The binder covered a surface built largely from β-strands, together with adjoining loops and a helix, where hydrophobic side chains lay beside charged ones. This surface belonged to a Paenibacillaceae acetyltransferase, a ribosomal protein N-acetylase.

Target sequence: MTDMKAEHDGDGGLPVELRGMRIVPMSAAHAEAICSWRYPPPYDRFNWPSWEEMSARGIEFGDPWLRETQYAAVLNVRDELIGYVQFFPLLKVTRLGLGLRPDLCGKGAGAVLTRLAAEEALRRSPGDEVDLEVLAWNTRAIRAYEKAGFVLDDTYCRQTSAGPEMFHCMVYRPAIPQAPNHPF

Starting minibinder, 63 residues: MRFVAIFAGSEWMSEYVLSLLRRLFRDLLKGFIGRRERRQLERLREDHPEVYEELREEAERER

The two are predicted to dock like this:
Amino acid sequence: MTDMKAEHDGDGGLPVELRGMRIVPMSAAHAEAICSWRYPPPYDRFNWPSWEEMSARGIEFGDPWLRETQYAAVLNVRDELIGYVQFFPLLKVTRLGLGLRPDLCGKGAGAVLTRLAAEEALRRSPGDEVDLEVLAWNTRAIRAYEKAGFVLDDTYCRQTSAGPEMFHCMVYRPAIPQAPNHPF
Amino acid sequence: MRFVAIFAGSEWMSEYVLSLLRRLFRDLLKGFIGRRERRQLERLREDHPEVYEELREEAERER
Repeated sequence: MTDMKAEHDGDGGLPVELRGMRIVPMSAAHAEAICSWRYPPPYDRFNWPSWEEMSARGIEFGDPWLRETQYAAVLNVRDELIGYVQFFPLLKVTRLGLGLRPDLCGKGAGAVLTRLAAEEALRRSPGDEVDLEVLAWNTRAIRAYEKAGFVLDDTYCRQTSAGPEMFHCMVYRPAIPQAPNHPF
Repeated sequence: MRFVAIFAGSEWMSEYVLSLLRRLFRDLLKGFIGRRERRQLERLREDHPEVYEELREEAERER
């Protein structure tokens, strides 16, 4: 069932568990669930610490203020938690952080989630640019971001716990509606 | 929970924006910063030079 029908009815052919994505406030229960997610290699570097550690130390969405102001949960049509978004505030830029539940990765949902998140970022901060960072080896994510309307802008080295690694910064460049072709 | 803001000229910044800018300065000093992040620090320097210098000095002390 790797490519489960590729069938659709309005959500671009997504499996039913990925249809009707919507961004909602992240609850503590959502945050705890996200901390339990475990990705297979090489994506296991995206695992979060335990919820106990996150909440006790106020790490990222373990801090209630950051959870409320920067993070959101993504639910499907059945109100099941399928992902999360971070809206990270820079000056006149919103930087996105994104994640899908591990068992839902690789099913074509990444582009839909990414575009939904980028449009929500613009709704929250209309004058901002929207960007994101992605590890250069993560071609799965890069393809999803390109499909969502992101364009490569910069490549640089960043120190990580695994040593120096290459990152791309990609910027949201949605298509501009064309004006009707007639003279004034 | 404590909401802390710093007045910068006729504007103020939330503690969350300031914590991000501190992180950018740390990354700058380590040489791990991209063009868009450099632009963020340049914008800060232009618009809020006193905040820029405070954060720069803070990052240098932590080096």

All structures were predicted and all outcomes computed from their interfaces; nothing was measured. Each mutant was made from, and compared with, the current lead, initially the starting design.

Y16->R + L20->K + L44->V altered binder residues that rested against target W65 and L66, F88 and L90, and L91, respectively. With these mutations in place, predicted engagement of the target was worse. No reliable pose emerged. Placing charges against hydrophobic surface may have been costly, but the three effects could not be separated.

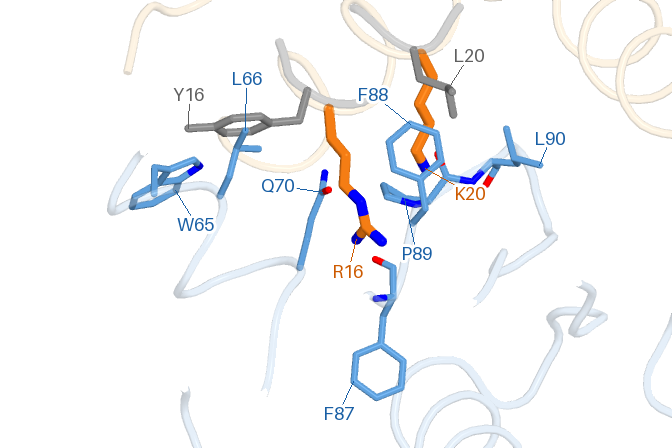
Y16->R + L20->K overlaid on the earlier pose near target W65, L66, F88 and L90, with old side chains gray, new ones orange and target residues blue. Dashes in these pictures mark polar contacts in a single prediction; the text goes by what most predictions agree on, which may be fewer bonds.

E37->V replaced a glutamate in the binder's second helix that formed salt bridges with target R95 and R158 while lying near the like-charged E133. The mutation was expected to weaken binding. The binder could not be placed with confidence; valine, whose side chain cannot hydrogen-bond, probably suited this polar site poorly.

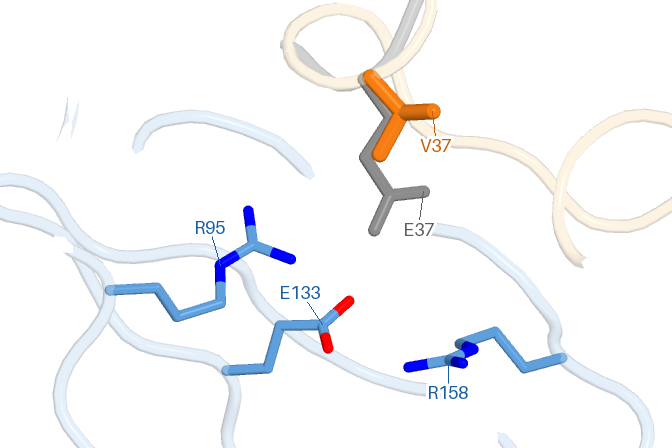
E37->V beside target R95, E133 and R158.

F32->Y added a hydroxyl to a binder loop residue lying against target C157, R158 and Q159. The modelled interface bound about as well as before, and the lead was unchanged. In a shifted pose, tyrosine only grazed target C157, suggesting that the original ring packing was dispensable.

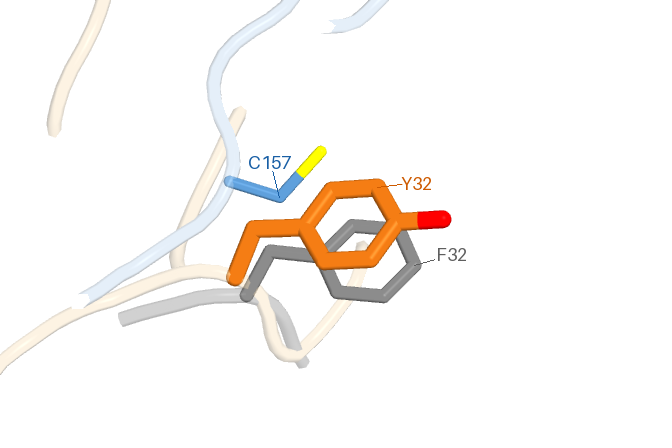
F32->Y near target C157, with the old binder overlaid on the new pose.

L24->R + F32->Q + R35->K changed the same loop residue and one position in each helix. Binder L24 had no consistent target contact, whereas R35 formed a salt bridge with target D153 and hydrogen bonds involving the backbone at D153 and D154. The combination was predicted to be unfavorable for binding. Without a dependable pose, the loss could not be traced to any one mutation.

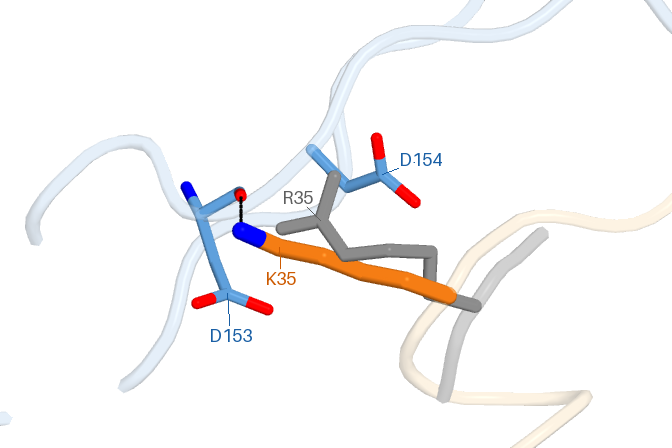
R35->K beside target D153 and D154.

L20->W enlarged a residue in the first helix that contacted target F88 and L90. Against the current lead, this mutant ranked higher for predicted binding and was carried forward. Tryptophan kept both partners, and its broad ring plausibly covered them more fully. The pose also shifted, pairing binder R36 with target D153 and bringing binder R23 near the like-charged target R158.

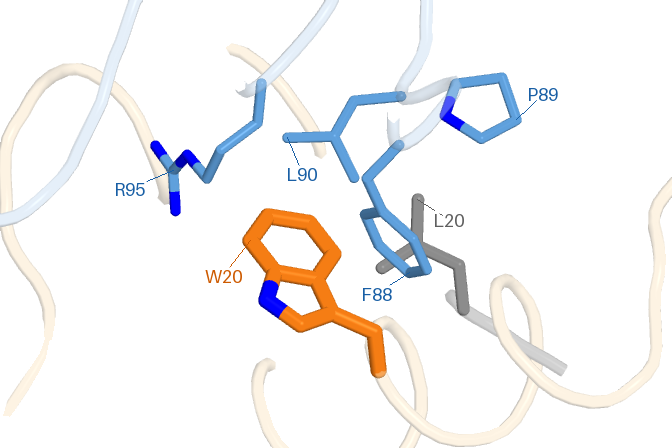
L20->W among target F88, P89, L90 and R95.

F3->H + Y16->R + W20->L changed a strand residue without a stable target contact, a tyrosine now resting on target L66, and the tryptophan over target F88 and L90. In the predictions, this set underperformed the current lead. It gave no trustworthy pose. The return to leucine probably contributed, given the preceding comparison, although the other mutations may also have mattered.

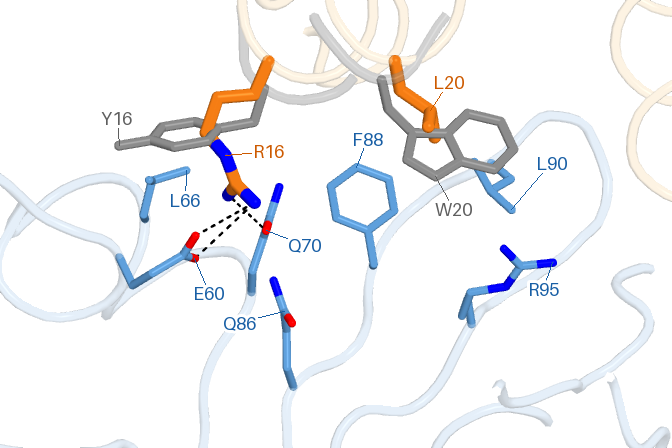
Y16->R + W20->L near target E60, L66, F88 and L90.

E37->N shortened and neutralized the glutamate, which in the current lead lacked its earlier salt bridges but remained near target E133. With asparagine in place, predicted engagement was far better, and the mutant became the lead. Binder N37 hydrogen-bonded to target R95, E133 and Y156, although binder R36 lost its bridge to target D153. Since valine had also removed the charge, the gain likely depended on relieving repulsion while supplying an amide that both donates and accepts hydrogen bonds.

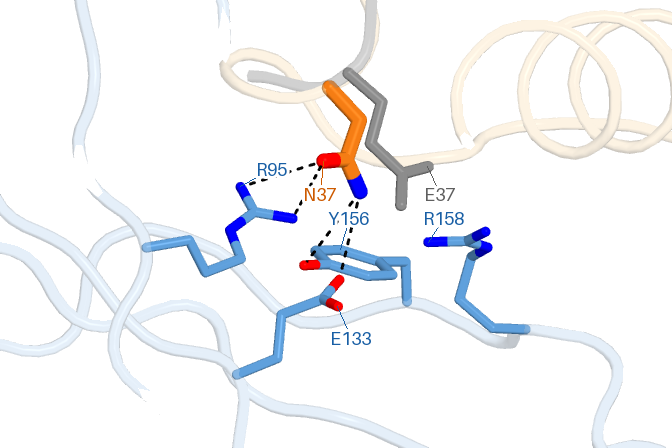
E37->N among target R95, E133, Y156 and R158.

F32->E put an acid in place of the loop phenylalanine, by then lying against target D154 and Y156. It was expected to improve binding and was retained. In a shifted pose, glutamate contacted target Y156 and hydrogen-bonded to the backbone of target C157, which may have anchored the loop. Binder K30 also reached target Q159, while binder N37 lost its bond to Y156.

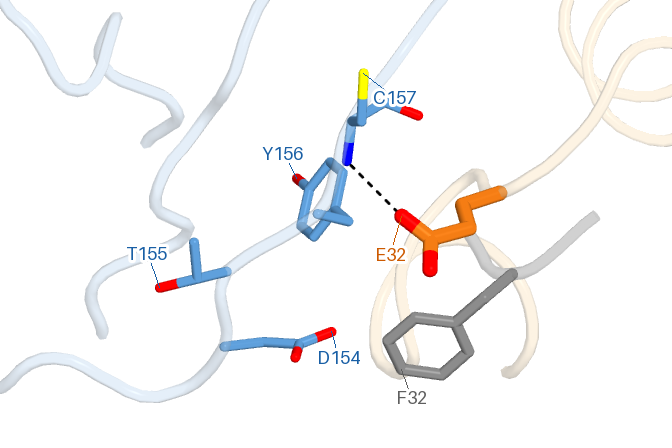
F32->E alongside target D154, T155, Y156 and C157.

Q40->V replaced a second-helix glutamine that lay against target L90 and L91 and hydrogen-bonded to the L91 backbone. The modelled interface bound far worse. Valine retained only the L90 contact, the pose moved, and binder F3, V17 and E32 lost their packing against target W65, P89 and Y156, respectively. Glutamine's reach and hydrogen bond apparently helped position the whole binder.

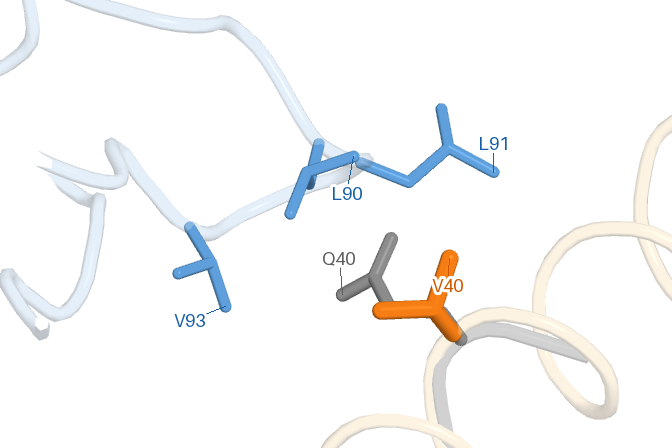
Q40->V beside target L90, L91 and V93.

R36->A truncated a second-helix arginine that formed salt bridges with target E129 and D131 and packed against D131, D153, C169 and V171, close to target R95 and R173. The mutation was computed to be roughly neutral for binding and was not adopted. Alanine only brushed target R95, D131 and C169, while binder L44 gained contact with target L91. Relief from neighboring positive charges may have offset the lost interactions.

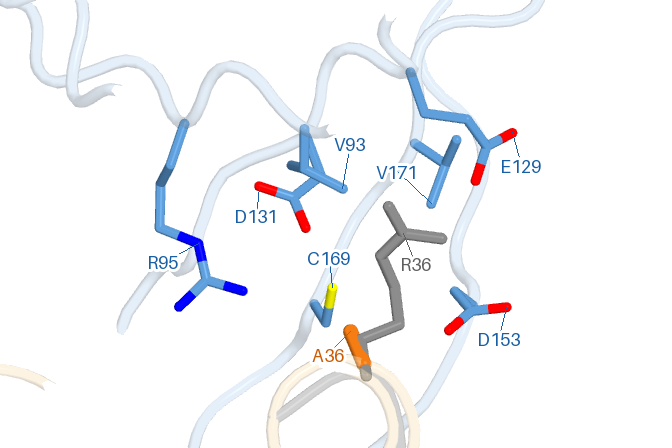
R36->A near target R95, E129, D131, C169 and V171.

Y16->K + V17->L + R43->I involved both helices. Binder Y16 hydrogen-bonded to target D63 and touched L66; V17 met target F88 and P89; and R43 lay against target L91 and K92, bonding to the L91 backbone. The mutant ranked above the current lead for predicted binding and replaced it. K16 formed a salt bridge with target E60 while contacting L66 and F88, L17 met target L90, and I43 kept the arginine's packing without its hydrogen bond. Binder L44 gained contact with target L91 and binder D47 paired with target K92, while binder K30 left target Q159. Better charge matching near E60 and K92 was a plausible explanation, though no single mutation could be credited.

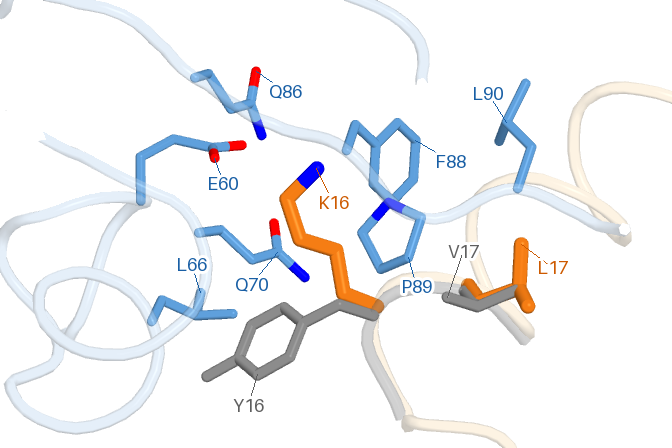
Y16->K + V17->L near target E60, L66, F88, P89 and L90.

K16->L + E32->Y + R36->H replaced the binder's partners for target E60, the C157 backbone, and E129 and D131, respectively. This set fell far short of the current lead in computed binding. L16 still touched target L66 and F88 but lacked the salt bridge, Y32 scarcely reached target C157 and Q159, and H36 hydrogen-bonded to target D131, D153 and D154. In the shifted pose, binder N37 regained its bond to target Y156, but binder D27 and R35 lost salt bridges to target R158 and D154. The combined loss of charge pairs probably outweighed the new bonds.

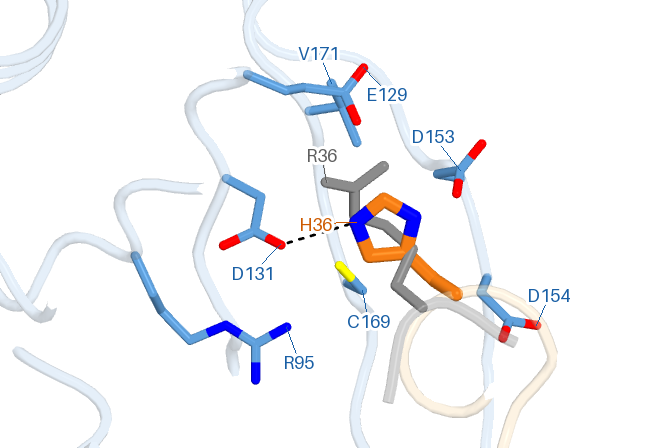
R36->H near target E129, D131, D153, D154 and C169.

D47->E lengthened the second-helix acid paired with target K92. With glutamate in place, the target was predicted to be engaged about equally well, and the lead kept aspartate. The salt bridge persisted, and the backbone of binder M1 gained a hydrogen bond to target D63. Either acid appeared able to reach the flexible lysine.

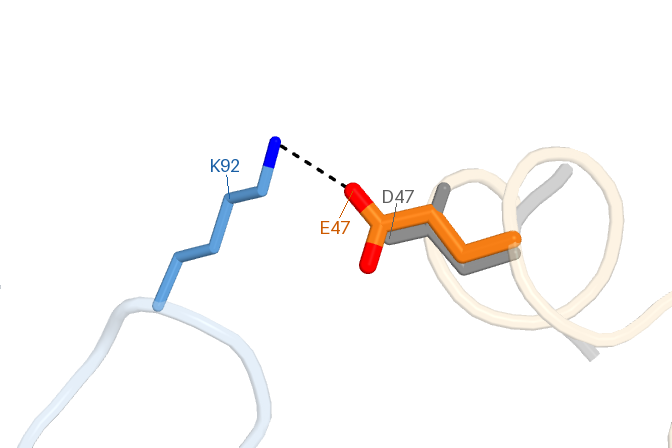
D47->E beside target K92.

M13->Q + W20->F + I43->R changed a strand residue that grazed target L91, the tryptophan on target F88 and L90, and the isoleucine on target L91 and K92. The resulting interface was modelled to bind far worse. Q13 lightly touched target Q70 and P89, while F20 and R43 kept the existing partners, so local contacts explained little. Elsewhere, binder F3, L17 and D27 lost their interactions with target W65, L90 and R158, and binder R23 settled against target R158, near the like-charged R95. These dispersed changes may have accounted for the decline.

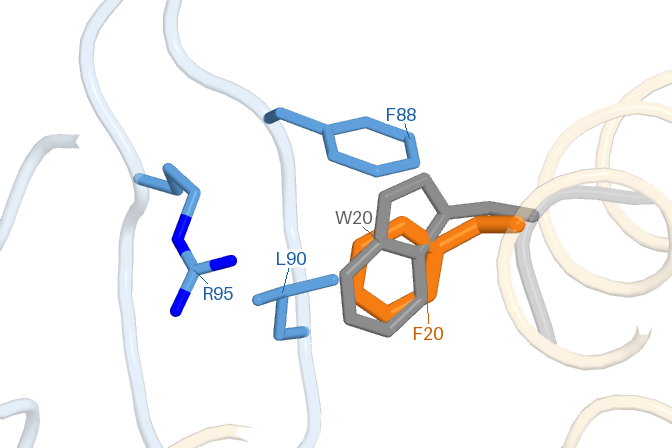
W20->F beside target F88, L90 and R95.

K16->L + W20->F + D27->E altered three first-helix residues: the lysine paired with target E60, the tryptophan covering target F88 and L90, and the aspartate paired with target R158. The combination was predicted to be strongly unfavorable for binding. No pose was certain enough to interpret. K16->L and W20->F had each appeared in another much poorer mutant, but neither was tested alone.

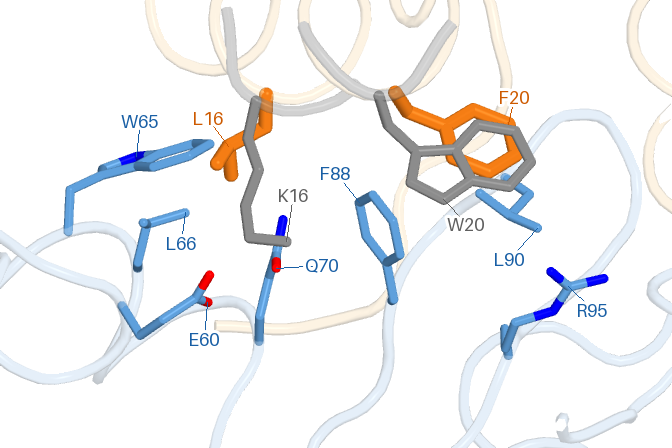
K16->L + W20->F overlaid on the earlier pose near target E60, L66, F88 and L90.

The best design of the series therefore carried Y16->K + V17->L + L20->W + F32->E + E37->N + R43->I. It ranked far above the start for predicted binding, and its interface was modelled with confidence.

Final sequence: MRFVAIFAGSEWMSEKLLSWLRRLFRDLLKGEIGRRNRRQLEILREDHPEVYEELREEAERER

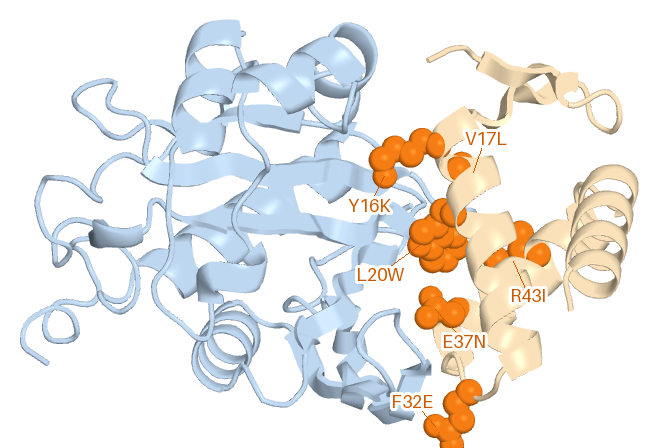
The final complex, with the target pale blue, the binder pale orange and side chains differing from the start shown as orange spheres.

Overall, the predictions favored hydrophobic coverage of target F88, L90 and L91, supported by well-placed hydrogen bonds. Single mutations gave the clearest preferences in the binder: tryptophan at 20 over target F88 and L90, asparagine at 37 between target R95 and E133, glutamine at 40 for the target L91 backbone, and glutamate at 32 for the target C157 backbone. Lysine at 16, facing target E60, and aliphatic residues at 17 and 43 were favored as a group. Binder D27 and R35 supplied complementary charges but were never varied alone, whereas position 47 accepted either acid and position 36 tolerated alanine despite arginine's extensive contacts.

The predictions argued against valine in place of the polar side chains at binder positions 37 and 40. Less directly, since the evidence came from combined mutations, they also disfavored a charge or a smaller ring at 20, and arginine or leucine at 16.